Q: The target is N5-carboxyaminoimidazole ribonucleotide mutase: MKVAVVMGSKSDYPKLEEGIKLLEKYGIEVVARALSAHRTPEQLSIFLKEIEDDTDVIIAAAGKAAHLPGVIASQTLIPVIGLPIKSSTMDGLDSLLSIVQMPKGIPVATVTIDLGLNAALLALQIMTLKYPKLKEDLKSYREEMAQKVLEDDKNLRG

The starting minibinder is: MTEEEKQEILEYYRDHLIMEAKWQKRYGKPNEENYNMEVARLFYKRAAKKVLEAMGLDPDDYGVDNLDYEELIELLAKLFGVEEYFQ

The predicted pose of the binder on its target:
Amino acid sequence: MKVAVVMGSKSDYPKLEEGIKLLEKYGIEVVARALSAHRTPEQLSIFLKEIEDDTDVIIAAAGKAAHLPGVIASQTLIPVIGLPIKSSTMDGLDSLLSIVQMPKGIPVATVTIDLGLNAALLALQIMTLKYPKLKEDLKSYREEMAQKVLEDDKNLRG
Amino acid sequence: MTEEEKQEILEYYRDHLIMEAKWQKRYGKPNEENYNMEVARLFYKRAAKKVLEAMGLDPDDYGVDNLDYEELIELLAKLFGVEEYFQ
């Protein structure tokens, strides 16, 4: 059970960290790489060949390198989930549009801006098709969410 | 807006425009059979406005709201001096 996390810059890692920890909690190996379609295109292609046969899902961050998820998706049959990332000068909407606007035949899934946890949860959902035991982990996750809400409700009522 | 912030905006959209040209060489020009042209136009309309503003220019002087996808690409390619990528 393996997920690759690819970002164009290490500065994107804080938005991915919570999702990475969630996947590792459920026993999924996570390989994180900083690779650029513009600056390290050969190293990106080498990495994609290395993981071709042993990786279940790729999470690709779209910060300043907003084309990264699309470039990855064009070079692999592994499912790609794009994560649009906001910066101090860019609000993330352009990165979101860049992820969803792929040529016909080259799909990239996406989640909302900066929500790396949902990228990890979507990867987990996809992997339940191959690893049915992960369904219990996902059910437990959703039960914990519900319990958190109910506990907060009790605290408001005093 | 600081000069550094202007340059970050310009680099962001210049890099996207050059990648767009590479994408077109590989997959062909966007059209209604292979893309959602409303989404593609929306992206480049936003790009043109932000690029022109970062250059100290008024998007209204360029009629940005009335440009289609190809006209937006042509405008941006001219603003960045990268027309040859689209030939």

A: All structures and effects described here are inferred from computer predictions, not measured.

Q: The first variant changes the binder by W23F, Y35A and V39Y. W23 lies against target G70, V71, M102 and P103, loop residue Y35 covers target Q101 to P103, and V39 meets Q101. What happens?

A: The modelled interface deteriorates, so the starting design remains the template. F23 trades target P103 for H67, Y39 only grazes the target, and A35 loses contact. Alanine is probably too small to cover that target loop.

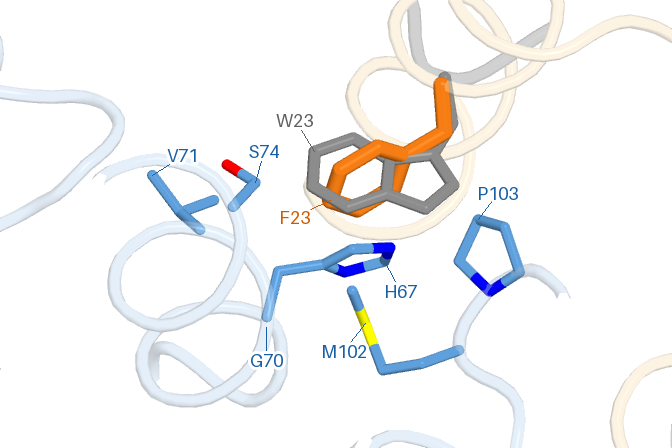
W23F near target V71, M102 and P103, with the old side chain gray, the new one orange and target residues blue. Here and below, any dashes link polar atoms that lie close in one sampled model; a bond that most other predictions lack is treated as absent in the text.

Q: What about Y35Q, V39F and R46S? R46, in helix 2, forms salt bridges with target D91 and D94.

A: This variant is far inferior by the score. Q35 hydrogen-bonds to target Q101, F39 adds L97, and S46 hydrogen-bonds to D94. These gains apparently cannot replace a broad ring and a positive charge between acidic residues.

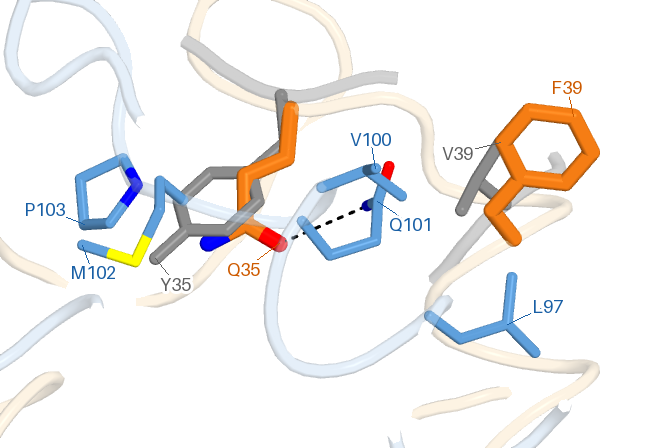
Y35Q and V39F beside target L97 and Q101 to P103.

Q: And W23M, A40K and Y44W? W23 spans target G70, V71, M102 and P103, A40 touches Q101, and Y44 has no stable contact.

A: The combination is predicted to be beneficial and becomes the template. M23 keeps only target M102, while K40 hydrogen-bonds to Q101, which W44 brushes and binder F43 now meets. Better engagement of Q101 may explain the gain, though no change is isolated.

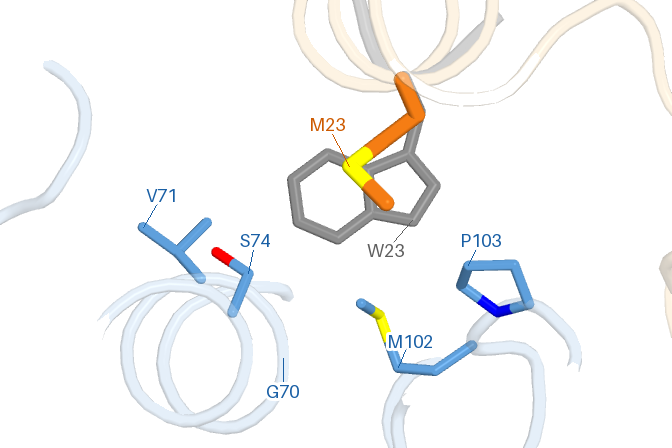
W23M with target V71, M102 and P103.

Q: How do E8I, Y27F and K50M fare? E8 pairs with target K64 and hydrogen-bonds to T89, Y27 rests on P103 and I106, and K50 pairs with D94.

A: They underperform in silico and are dropped. F27 adds target S74, I8 still touches T89, and M50 meets M90. The salt bridges and the hydrogen bond are gone, however, and nonpolar contact seems a poor substitute.

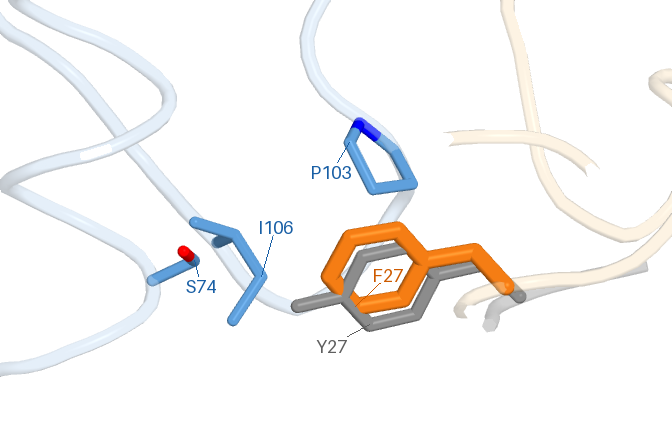
Y27F with target S74, P103 and I106.

Q: Take M19Q, Y27E and N34K. M19 touches target H38, H67 and V71, Y27 meets P103 and I106, and N34 makes a backbone hydrogen bond with K104.

A: The set is predicted to be deleterious. K34 keeps the backbone bond, Q19 hydrogen-bonds to target H38 but leaves V71, and E27 disengages. Polar side chains probably suit these hydrophobic spots poorly.

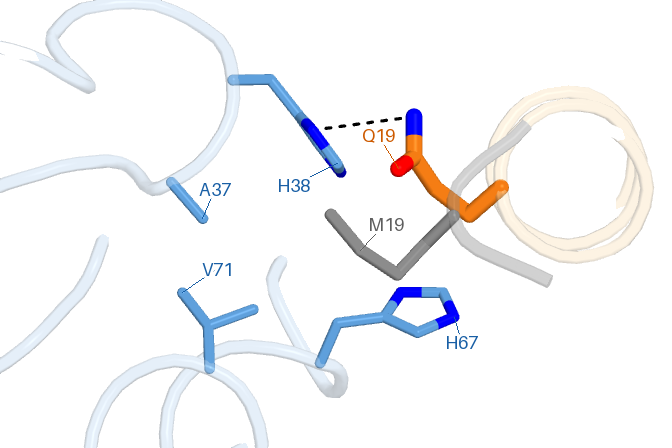
M19Q among target H38, H67 and V71.

Q: What of E8P, I9K and Y13F in helix 1? E8 engages target K64 and T89, I9 skims T89 and M90, and Y13 touches M90 and hydrogen-bonds to D94.

A: The modelled interface deteriorates sharply. P8 and K9 retain only some contact with target T89, and F13 lacks the hydroxyl that bonded to D94. Proline may also distort the helix.

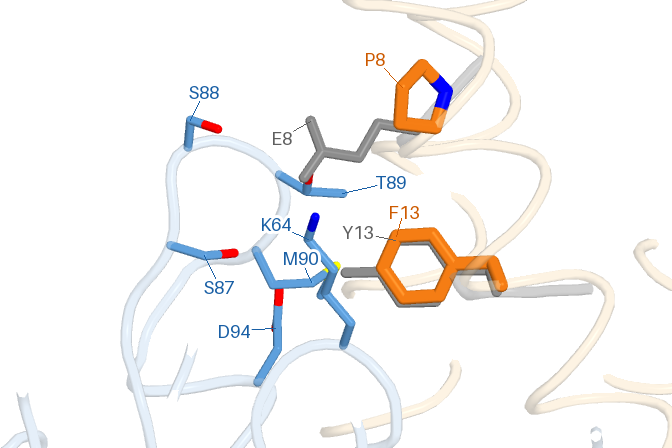
E8P and Y13F near target K64, T89, M90 and D94.

Q: Suppose the changes are I9M, Y27L and L42V. I9 lies lightly against target T89 and M90, Y27 against P103 and I106, and L42 against L97.

A: By the score, this is much inferior. M9 settles on target M90 and L27 keeps both partners, but the shorter V42 hardly reaches L97. Binder M23 and Y35 also lose contacts, hinting at a shifted fit, though the size of the drop is unexplained.

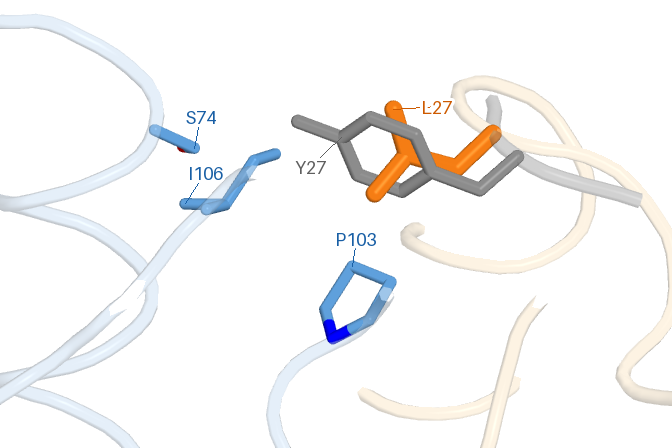
Y27L beside target P103 and I106.

Q: And Y13V, Y27M and F43L? Y13 engages target M90 and D94, Y27 covers P103 and I106, and F43 spans D94, L97 and Q101.

A: These underperform badly in silico. V13 loses the target, M27 leaves I106, and L43 leaves D94. Replacing the rings with smaller side chains likely thins the interface, especially around D94.

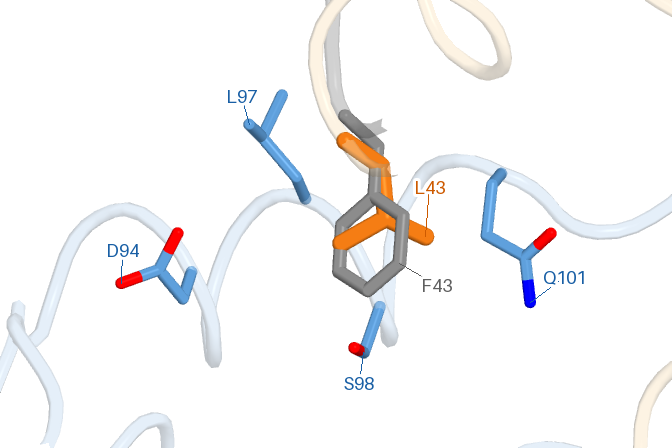
F43L with target D94, L97 and Q101.

Q: What if F43L comes with Y35F and R46E? Y35 covers target Q101 to P103, F43 lies over D94, L97 and Q101, and R46 bridges D91 and D94.

A: That is predicted to be strongly deleterious. The binder cannot be placed reliably, so its contacts are unknown. Repulsion between E46 and the target aspartates is a plausible cause.

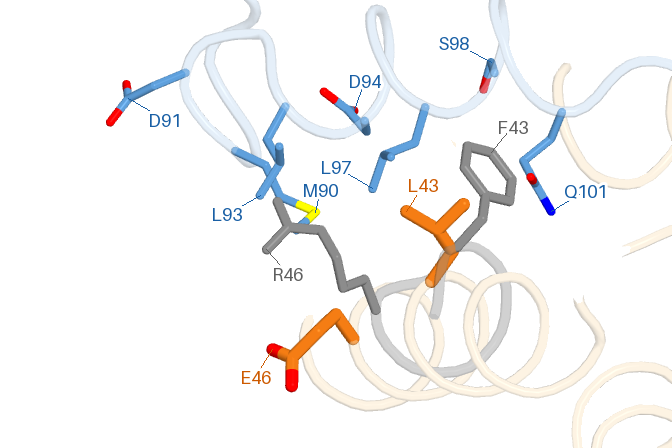
F43L and R46E near target D91, D94 and L97.

Q: Consider H16W, E33Q and N34Y. H16 sits against target A66 and H67, E33 brushes K104, and N34 bonds to the K104 backbone.

A: The modelled interface deteriorates greatly. Q33 and Y34 preserve their contacts and W16 adds target S98, but binder Y12, M23 and Y27 lose D94, M102 and P103, respectively. The bulky tryptophan may push helix 1 out of position.

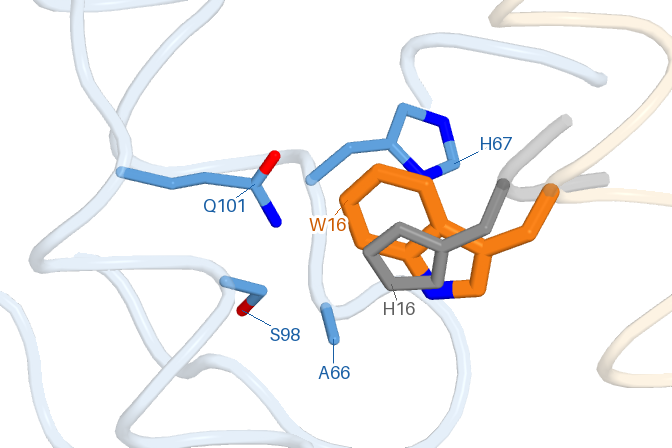
H16W with target A66, H67 and S98.

Q: How about H16S, K40F and K50F? H16 meets target A66 and H67, K40 hydrogen-bonds to Q101, and K50 pairs with D94.

A: The variant is inferior by the score. S16 scarcely reaches target H67, F40 touches Q101 without a hydrogen bond, and F50 disengages. The lost polar bonds may matter, and position 16 may prefer a medium-sized residue.

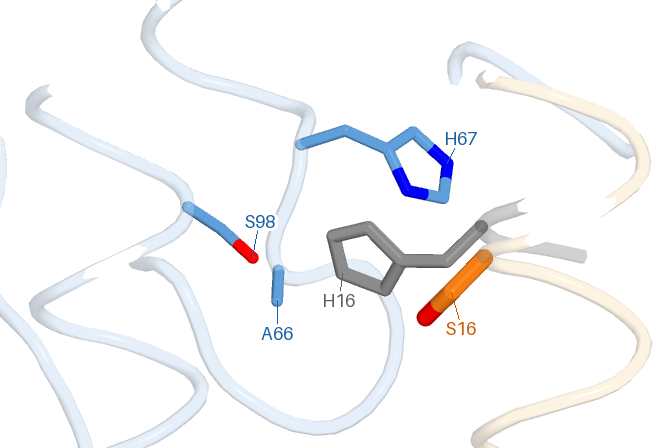
H16S beside target A66 and H67.

Q: What follows from Y12W, E38D and E70D? Y12 nestles among target K64, A66, M90 and D94, while binder E38 and E70 have no lasting target contact.

A: This variant outperforms the template in silico and replaces it. W12 keeps those neighbours and adds a hydrogen bond to the backbone of target G63, presumably through its ring NH. Binder D38 and D70 stay off the target, making W12 the likeliest contributor, though it is not tested alone.

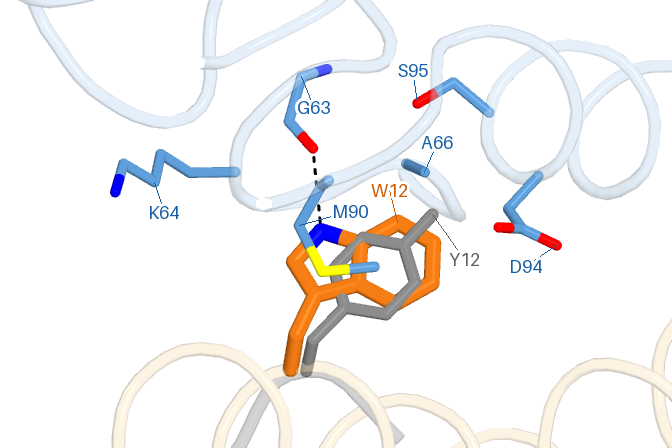
Y12W among target G63, K64, A66, M90 and D94.

Q: And R26V, E33N and F43L? R26 grazes target S74, E33 grazes K104, and F43 covers D94, L97 and Q101.

A: Together they are predicted to be deleterious. V26 loses contact, N33 still skims target K104, and L43 again gives up D94. Binder D15 gains a salt bridge with target R39, but it and binder I18 leave target H38. The lost packing probably outweighs the new bridge.

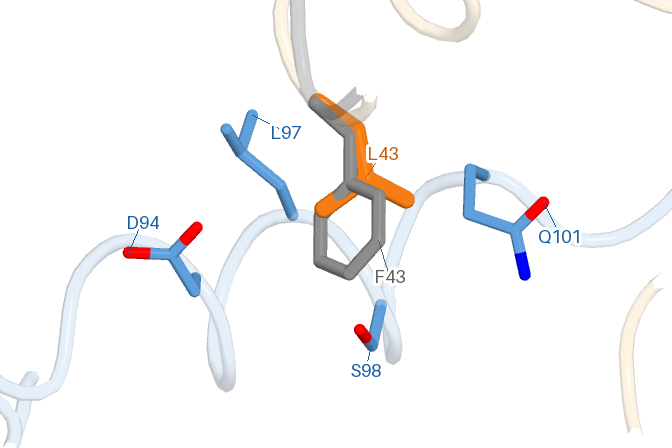
F43L next to target D94, L97 and Q101.

Q: What do Y13W, R46K and K50G do? Y13 hydrogen-bonds to target D94, R46 pairs with D91 and D94, and K50 pairs with D94.

A: They underperform by a wide margin in silico. K46 keeps the salt bridges, but W13 touches target M90 and D94 without a hydrogen bond, and G50 makes no contact. D94 thus loses polar partners, and glycine may weaken helix 2.

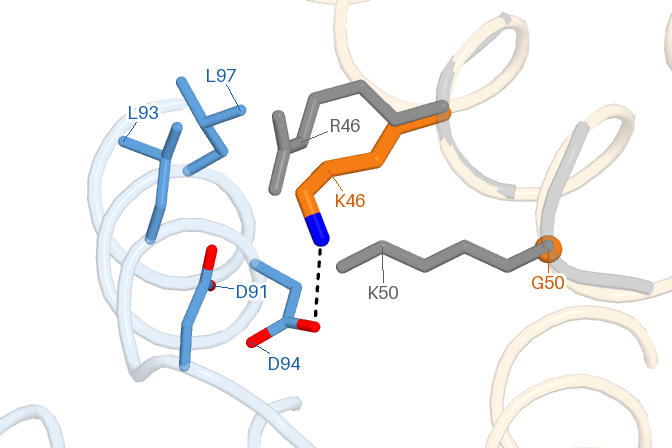
R46K and K50G near target D91 and D94.

Q: Take V39I, F43W and R46L. V39 skims target L97, V100 and Q101, F43 spans D94, L97 and Q101, and R46 bridges D91 and D94.

A: The modelled interface deteriorates severely. I39 sits closer to target L97 and Q101, and W43 bonds to the D94 backbone, but L46 only meets M90. Binder E8 and W12 also lose hydrogen bonds. Removing the charge at 46 is again a likely cost.

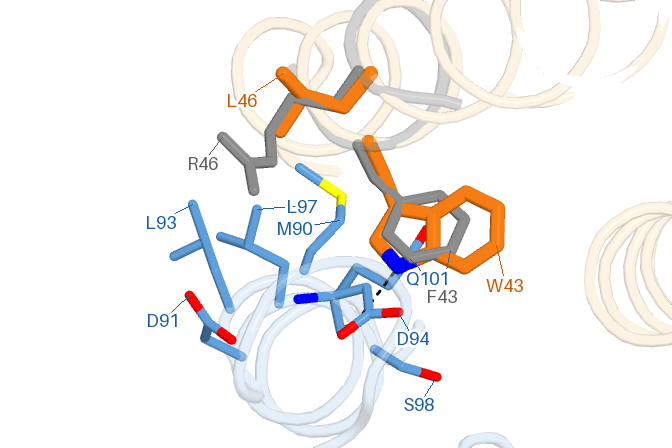
F43W and R46L with target M90, D91, D94 and L97.

Q: And E5F, E33K and Y35L? E5 touches target T89, E33 brushes K104, and Y35 covers Q101 to P103.

A: The result is far inferior by the score. F5 and K33 keep their contacts, but L35 holds only target P103. Reduced coverage of that loop may contribute, as might placing K33 near the like-charged K104.

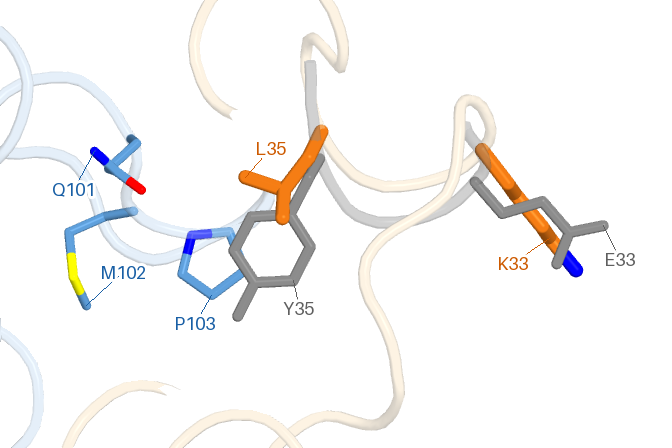
Y35L and E33K, with target Q101, M102 and P103.

Q: Which design is best overall?

A: The template carrying Y12W, W23M, E38D, A40K, Y44W and E70D is superior to the start by the score, and its interface is confidently predicted: MTEEEKQEILEWYRDHLIMEAKMQKRYGKPNEENYNMDVKRLFWKRAAKKVLEAMGLDPDDYGVDNLDYDELIELLAKLFGVEEYFQ

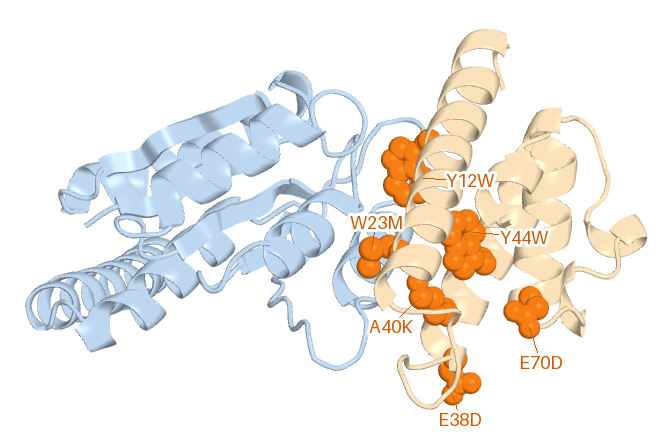
The final complex, with the target pale blue, the binder pale orange and side chains that differ from the start as orange spheres.

Q: What does this target want from a binder?

A: The predictions favor positive charges at binder 46 and 50, facing target D91 and D94, with tyrosine at 13 hydrogen-bonding to D94. In helix 1 they also favor glutamate at 8 near target T89, tryptophan at 12 reaching the G63 backbone, a medium-sized residue at 16, and methionine at 19 and 23 against target V71 and M102.

The target stretch from L97 to I106 appears to suit tyrosines at binder 27 and 35, leucine at 42, phenylalanine at 43, and a donor such as lysine at 40 for Q101.

The predictions argue against neutral or acidic residues at 46, smaller side chains in place of the rings at 13, 27, 35 and 43, and proline or glycine within the helices. Because the changes come in groups, each single-position preference remains an inference.